# Mutating a minibinder against a phage integrase SAM-like domain-containing protein

The target is a phage integrase SAM-like domain-containing protein.

Target sequence: MEKHLLLSDEEFIKEFENCSLNPEVFSHEAHLRLAWIYLCKYNEAMAYRKTVVNLKAYIKHLGAEGKFNHTLTIASVKAVYHFMQRSQYANFTDFINEFPELKYNLKELLATHYSIDIFNLPEAKTHWLEPDLSAF

Starting binder sequence: SAEDAAANAKFDFAGAREEVKKIVKHPKKKEIKAMAQKLLKDWPKLSKTQRRKKFLALEDKLNAKNSFN

Structure prediction before any mutation:
Amino acid sequence: MEKHLLLSDEEFIKEFENCSLNPEVFSHEAHLRLAWIYLCKYNEAMAYRKTVVNLKAYIKHLGAEGKFNHTLTIASVKAVYHFMQRSQYANFTDFINEFPELKYNLKELLATHYSIDIFNLPEAKTHWLEPDLSAF
Amino acid sequence: SAEDAAANAKFDFAGAREEVKKIVKHPKKKEIKAMAQKLLKDWPKLSKTQRRKKFLALEDKLNAKNSFN
Repeated sequence: MEKHLLLSDEEFIKEFENCSLNPEVFSHEAHLRLAWIYLCKYNEAMAYRKTVVNLKAYIKHLGAEGKFNHTLTIASVKAVYHFMQRSQYANFTDFINEFPELKYNLKELLATHYSIDIFNLPEAKTHWLEPDLSAF
Repeated sequence: SAEDAAANAKFDFAGAREEVKKIVKHPKKKEIKAMAQKLLKDWPKLSKTQRRKKFLALEDKLNAKNSFN
């Protein structure tokens, strides 16, 4: 069982936003849960902003500032939003089980939207780059 | 060891095995699928400590290839 599941949505977000969330809890699935919670609570634009701002703060708190990728972060939230609009469920666990591509193939999914390597390109790490292949 | 016994007591082995089945099924990356396939095949023969450590290694590999930070 994923460790983040031991926390309620309220506890998870509180610990994340105050930077007390244990890095061992903040798995890839937990990153998707973060995006999902923000998209449930806010409109798209605000969900993108809160994810970027708070993830940068969390990464900085851990001393890992160089790992932040702006394009990858926003593209990931957009991918979550796309599948949320198509979901039969209103809870995260059922949502993520309905769309396993998010958990198991996120980077492959995102890569189909770009001809360039957004995962390693310095510009993608510091700025939002629009997809040059298919739109989100 | 005492450390392994404590870690094993806290570990969800049934949940981990179900997750390994998903990692066999869903990922497109052949290396990750192959690791999961081998772990699932070996599962009945492994100790609790081996199951836990091999699963965590698989999970770390999956997270490294998919996580957006």

Every structure and every effect on binding described here comes from a computational prediction, not a measurement.

## Trial 1: H26I+N63H

H26I+N63H scores far below the parent sequence, meaning the best design so far, which for now is the starting binder. Binder H26, at the end of helix 2, rests against target P100 and Y104, and its backbone hydrogen-bonds to target N105. Binder N63, in helix 4, hydrogen-bonds to the backbone of target H28.

The mutant has no reliable predicted placement on the target. Branched isoleucine may fit poorly where a flat ring lay, or histidine may miss the bond that asparagine makes. Since they change together, neither can be singled out, and both are dropped.

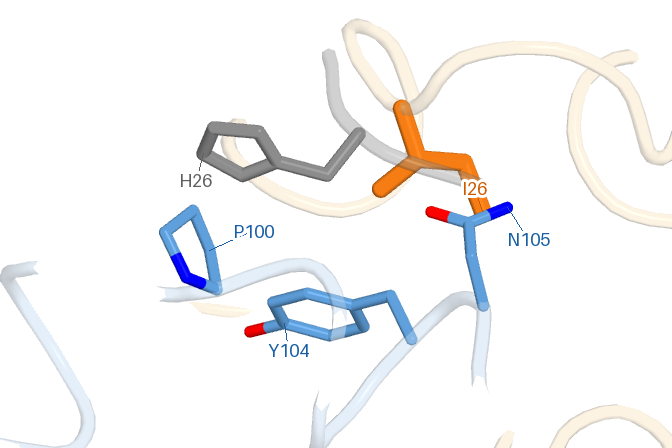
Binder H26I beside target P100, Y104 and N105, with the old side chain in gray, the new one in orange and the target's residues in blue. These views use one predicted model apiece and draw its polar contacts as dashes; the text follows the consensus of the predictions, so the two can differ.

## Trial 2: E19I

With E19I, the binder scores far below the parent sequence. In helix 2, binder E19 forms a salt bridge with target K103 and both touches and hydrogen-bonds to target Y104. Isoleucine offers a nonpolar surface, but it can neither pair with a charge nor accept a side-chain hydrogen bond. The complex becomes uncertain, which suggests that these polar interactions help position the helix. E19 stays.

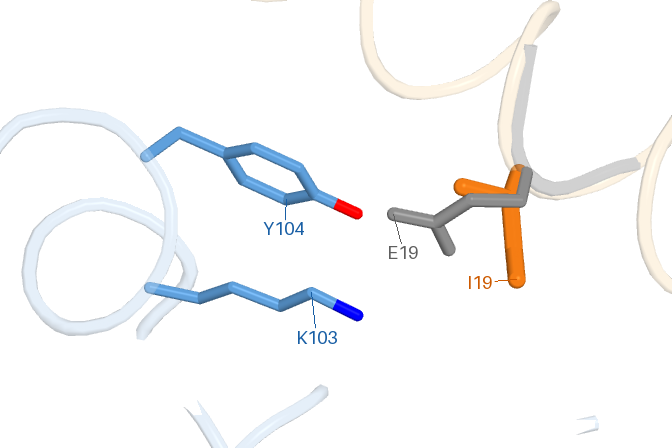
Binder E19I, laid onto the earlier design's pose, with target K103 and Y104.

## Trial 3: D12I

D12I scores far below the parent sequence and is discarded. Binder D12 sits in a loop and hydrogen-bonds to the backbone of target M1, while the isoleucine version yields no dependable complex. Such a modest contact hardly explains so large a drop. Aspartate often supports turns and helix starts, so the cost may lie in the shape of the binder's own loop.

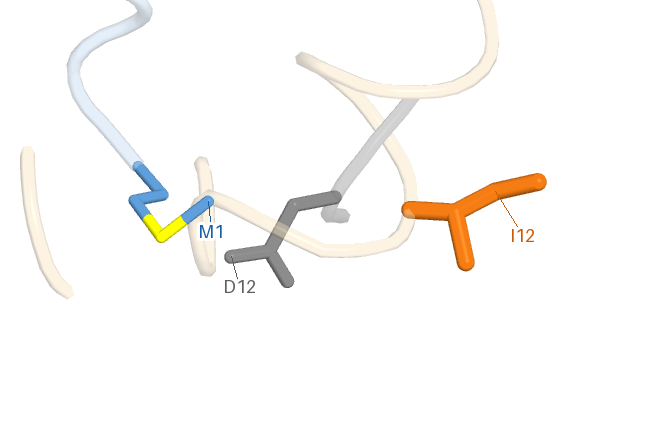
Binder D12I near target M1, with the variant overlaid on the earlier design's pose.

## Trial 4: F68H

The F68H mutant scores far below the parent sequence. Binder F68, in the C-terminal tail, nestles among target H31, L72, T73, S76 and L106. Histidine is also aromatic, but it is smaller and more polar, and with it the binder's position is unresolved. This pocket probably needs a larger, more hydrophobic ring, and the mutation is not kept.

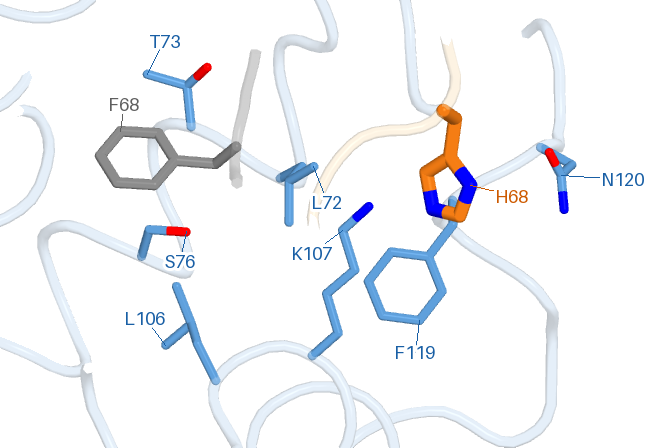
Binder F68H, placed on the earlier design's pose, with target residues including L72, T73, S76 and L106.

## Trial 5: K29Y

K29Y scores far below the parent sequence. From the loop after helix 2, binder K29 lies against target E108 and forms a salt bridge with it. Tyrosine replaces a flexible, positive side chain with a neutral ring, and no trustworthy arrangement of the two proteins emerges. The lost charge pairing is a likely cause. The lysine remains.

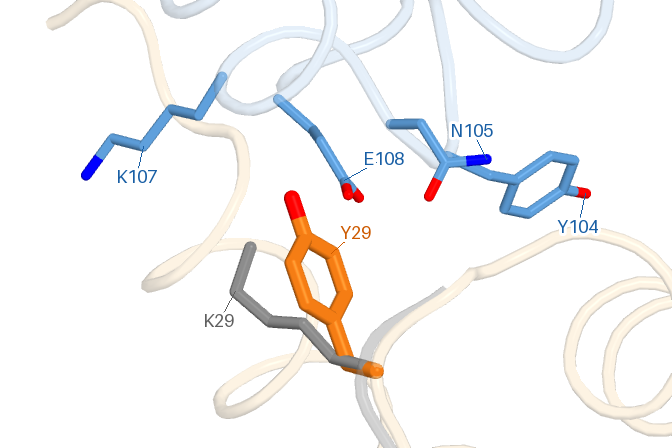
Binder K29Y with target Y104, N105, K107 and E108.

## Trial 6: L62F

Carrying L62F, the design scores far below the parent sequence, so the mutation is dropped. Binder L62, in helix 4, leans on target Y104. Phenylalanine could in principle stack with that tyrosine, yet the prediction settles on no clear complex. A bulky, wholly nonpolar ring may suit this spot poorly, though there are no new contacts to confirm that.

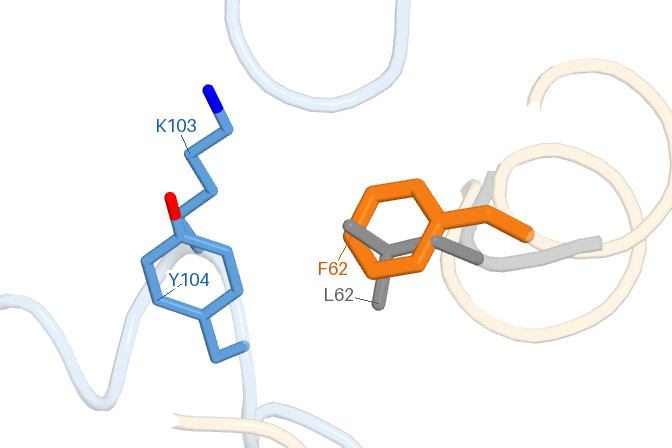
Binder L62F next to target K103 and Y104.

## Trial 7: I23M

I23M scores above the parent sequence. Binder I23, in helix 2, sits against target Y104, whereas methionine only grazes it, so direct contact does not explain the gain. Methionine is unbranched and generally more comfortable in a helix than isoleucine, which may help the binder's own structure. The I23M design becomes the parent sequence.

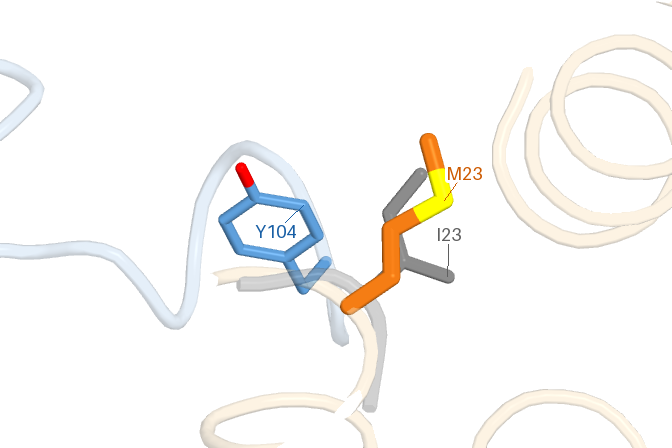
Binder I23M beside target Y104.

## Trial 8: G15L

G15L scores about level with the parent sequence. Binder G15, in helix 2, scarcely reaches target M1, and leucine supplies a side chain that settles against it. Elsewhere, binder D12 and N66 lose hydrogen bonds to the backbones of target M1 and K107 respectively, and binder E19 loses its close fit against target Y104. The added nonpolar contact may simply offset those losses. G15L is not carried forward.

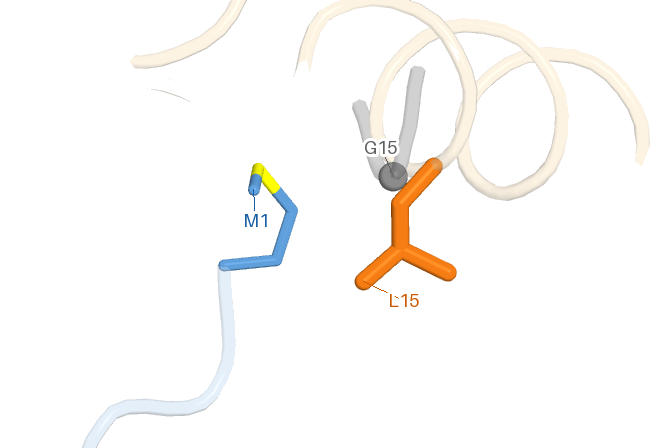
Binder G15L beside target M1.

## Trial 9: K29Y+F68Y

Together, K29Y+F68Y score far below the parent sequence. Binder Y29 touches target N105 and E108 but lacks the lysine's salt bridge to E108. In the tail, binder Y68 keeps the phenylalanine's contacts with target H31, L72, T73 and S76, reaches target L55, and adds a hydrogen bond to the backbone of H31. Binder N66 also meets target N105, while binder D12 loses its bond to target M1.

K29Y was very costly alone in trial 5, so it is the likelier culprit, although this pair cannot reveal the separate effect of F68Y. The parent sequence is unchanged.

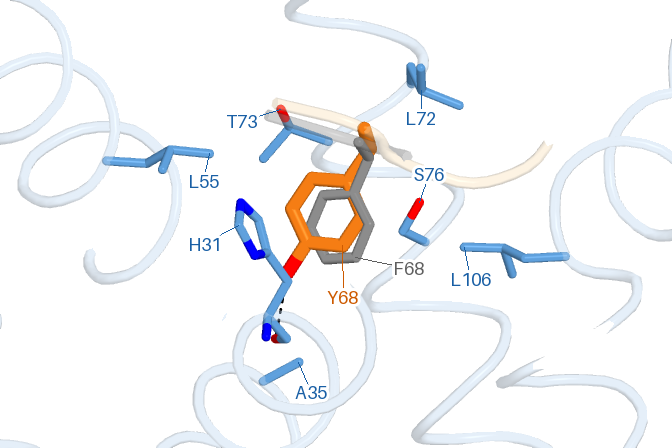
Binder F68Y among target H31, A35, L55, L72, T73, S76 and L106.

## Trial 10: P27Y+F68Y

P27Y+F68Y scores above the parent sequence. In the loop after helix 2, binder Y27 lies against target Y104 as proline did, now with an aromatic surface and a less constrained backbone. Binder Y68 again hydrogen-bonds to the backbone of target H31, and it adds target T51 and L55 to the phenylalanine's contacts. Tyrosine plausibly suits this pocket because it retains the large ring while offering a hydroxyl to the backbone.

Nearby, binder N63 gains contact with target S27 and a bond to the backbone of target H28, and the backbone of binder K65 bonds to target K107. Binder D12 loses its bond to target M1, and binder K28 and L62 ease away from target E108 and Y104 respectively. Neither mutation is tested alone, so the credit cannot be divided. Both join I23M in the parent sequence.

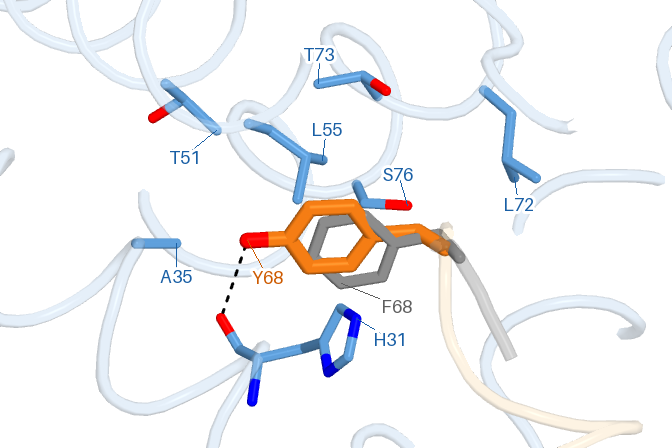
Binder F68Y among target H31, A35, T51, L55, L72, T73 and S76.

## Trial 11: E19V

The E19V design scores far below the parent sequence. Valine cannot reproduce binder E19's salt bridge to target K103 or its hydrogen bond to target Y104, and the binder's placement becomes unreliable. This echoes E19I and strengthens the inference that the position needs a carboxylate more than a branched hydrophobic group. Glutamate is retained.

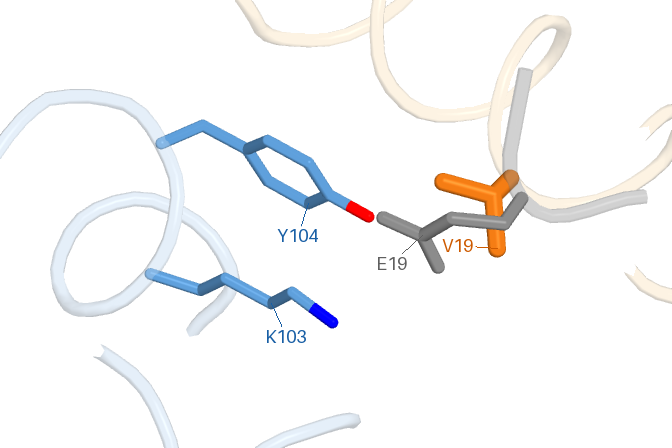
Binder E19V, superimposed on the earlier design's pose, with target K103 and Y104.

## Trial 12: K28Q

K28Q scores roughly the same as the parent sequence. Binder K28, in the loop after helix 2, forms a salt bridge with target E101, touches target N105 and bonds to N105 through its own backbone. Glutamine preserves the N105 interactions and turns the salt bridge into a hydrogen bond. A long polar side chain appears to be enough here, even without a charge. With no gain, K28 stays.

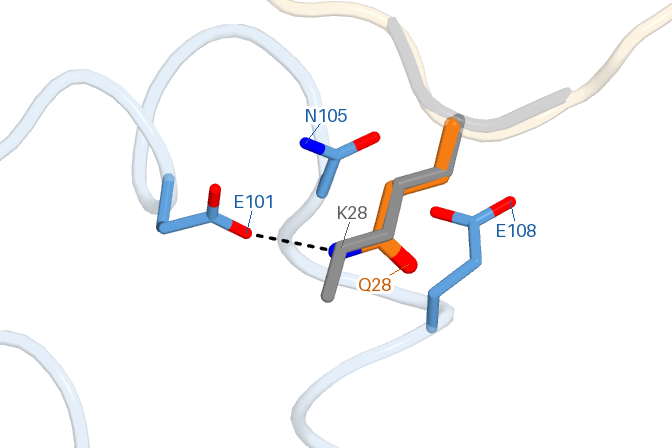
Binder K28Q with target E101, N105 and E108.

## Trial 13: K28S+S67W

With K28S+S67W, the binder scores far below the parent sequence. Binder S28 hydrogen-bonds to target N105 but has none of the lysine's link to target E101. In the tail, binder S67 fits against target H28 and H31 and bonds to the H28 backbone. Tryptophan still bonds to H28, but spreads over target H31, L32, T73, S76 and L106.

The binder shifts. Its Y68 loses the bond to target H31 and the contact with target L72, picking up target I59 and K67, and its N66 loses a backbone bond to target H28. Tryptophan may be competing with Y68 for the pocket, although K28S could also contribute. Neither mutation is kept.

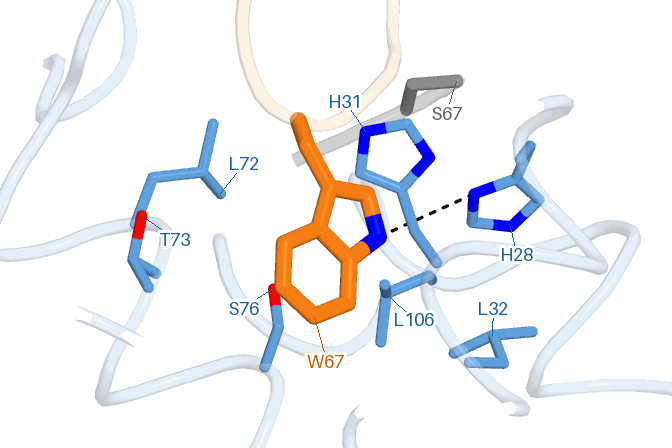
Binder S67W among target H28, H31, L32, L72, T73, S76 and L106.

## Trial 14: L62H

L62H scores above the parent sequence. By this stage binder L62 has no consistent contact with the target. Histidine rests against target K103 and Y104, and binder M23 now also closes up against Y104.

A compact ring with polar nitrogens may suit the neighboring lysine and tyrosine better than leucine or the larger phenylalanine of trial 6. That comparison is loose, because L62F was made in an earlier design. L62H enters the parent sequence.

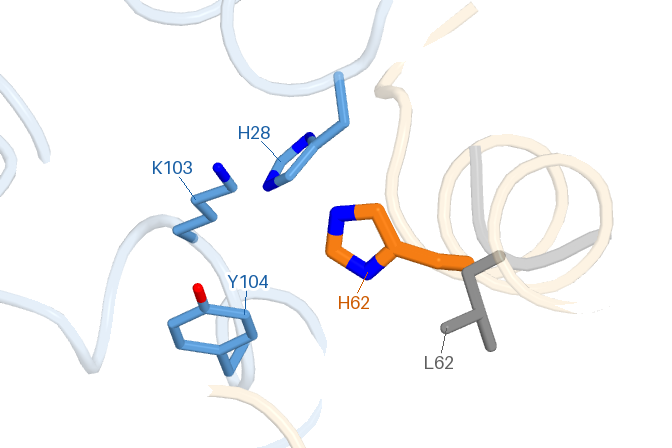
Binder L62H with target H28, K103 and Y104.

## Trial 15: E19D+Y68N

The pair E19D+Y68N scores far below the parent sequence. Binder D19 keeps its charge but is one carbon shorter, and it gives up target K103 and Y104 for a faint brush with target M1. Binder N68 only skims target H31 and K67, where tyrosine had filled the pocket. Binder S67 also loses its bond to the backbone of target H28, and binder N69 leaves target L55.

Reach at position 19 and ring size at position 68 both seem to matter, but their shares of the drop cannot be separated. Both mutations are discarded.

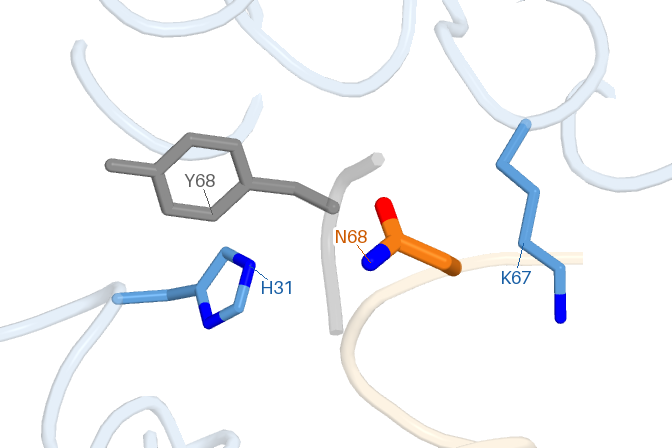
Binder Y68N near target H31 and K67, with the old binder laid onto the new pose.

## Trial 16: N63Y

N63Y scores far below the parent sequence. Binder N63 touches target S27 and hydrogen-bonds to the backbone of target H28. Tyrosine covers target S27, H28 and H31 but makes no such bond.

Its neighbors rearrange too. Binder H62 trades its fit against target K103 for a bond to that residue's backbone, and binder N66 bonds to the backbones of target L106 and K107. Binder K65 and S67 lose their bonds to target K107 and H28 respectively. The ring probably disturbs a polar network that the new contacts cannot replace, and N63 stays.

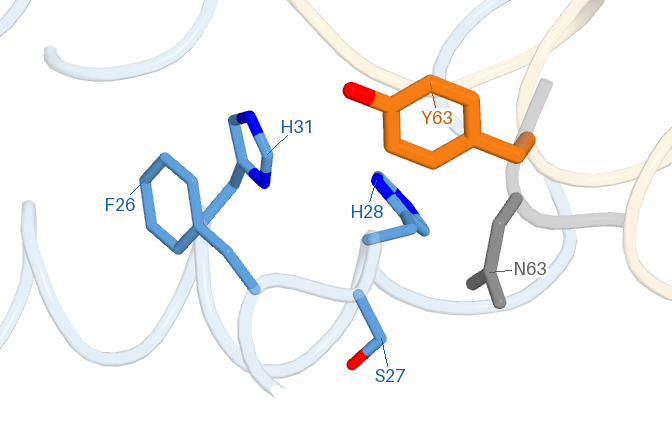
Binder N63Y with target F26, S27, H28 and H31.

## The final design

The best design is the one from trial 14. It carries I23M+P27Y+L62H+F68Y, scores far above the starting binder, and has a confidently predicted interface.

Final binder sequence: SAEDAAANAKFDFAGAREEVKKMVKHYKKKEIKAMAQKLLKDWPKLSKTQRRKKFLALEDKHNAKNSYN

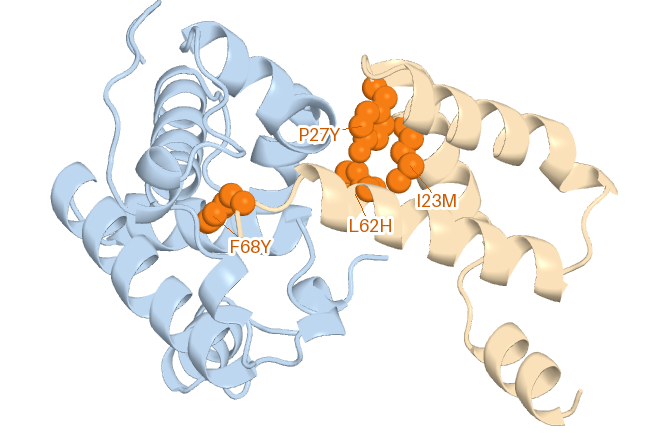
The whole final complex, with the target in pale blue, the binder in pale orange and the side chains that differ from the start as orange spheres.

## What this target wants from a binder

The predictions favor a binder that surrounds target Y104, here with K22, M23, H26, Y27 and H62. Flexible methionine at binder position 23 and a small polar ring at 62 each help as single mutations, while Y27 is supported only in combination with Y68. Around this patch, the predictions favor glutamate at binder position 19 to reach target K103 and Y104, and lysine at 29 to pair with target E108. At binder position 28, either lysine or glutamine serves to reach target E101.

In the tail, they favor a large aromatic ring at binder position 68, against target H31, L72, T73 and S76. The best design uses tyrosine, which also bonds to the H31 backbone. Small polar side chains at binder positions 63 and 67 appear to suit the backbone of target H28.

The changes to avoid, by these predictions, are branched nonpolar residues at binder positions 12 and 19, tyrosine at 29, phenylalanine at 62, a smaller polar residue at 68, and a bulky ring at 63 or, less certainly, 67. Added surface contact does not seem to make up for breaking the key salt bridges or the hydrogen bonds around target H28.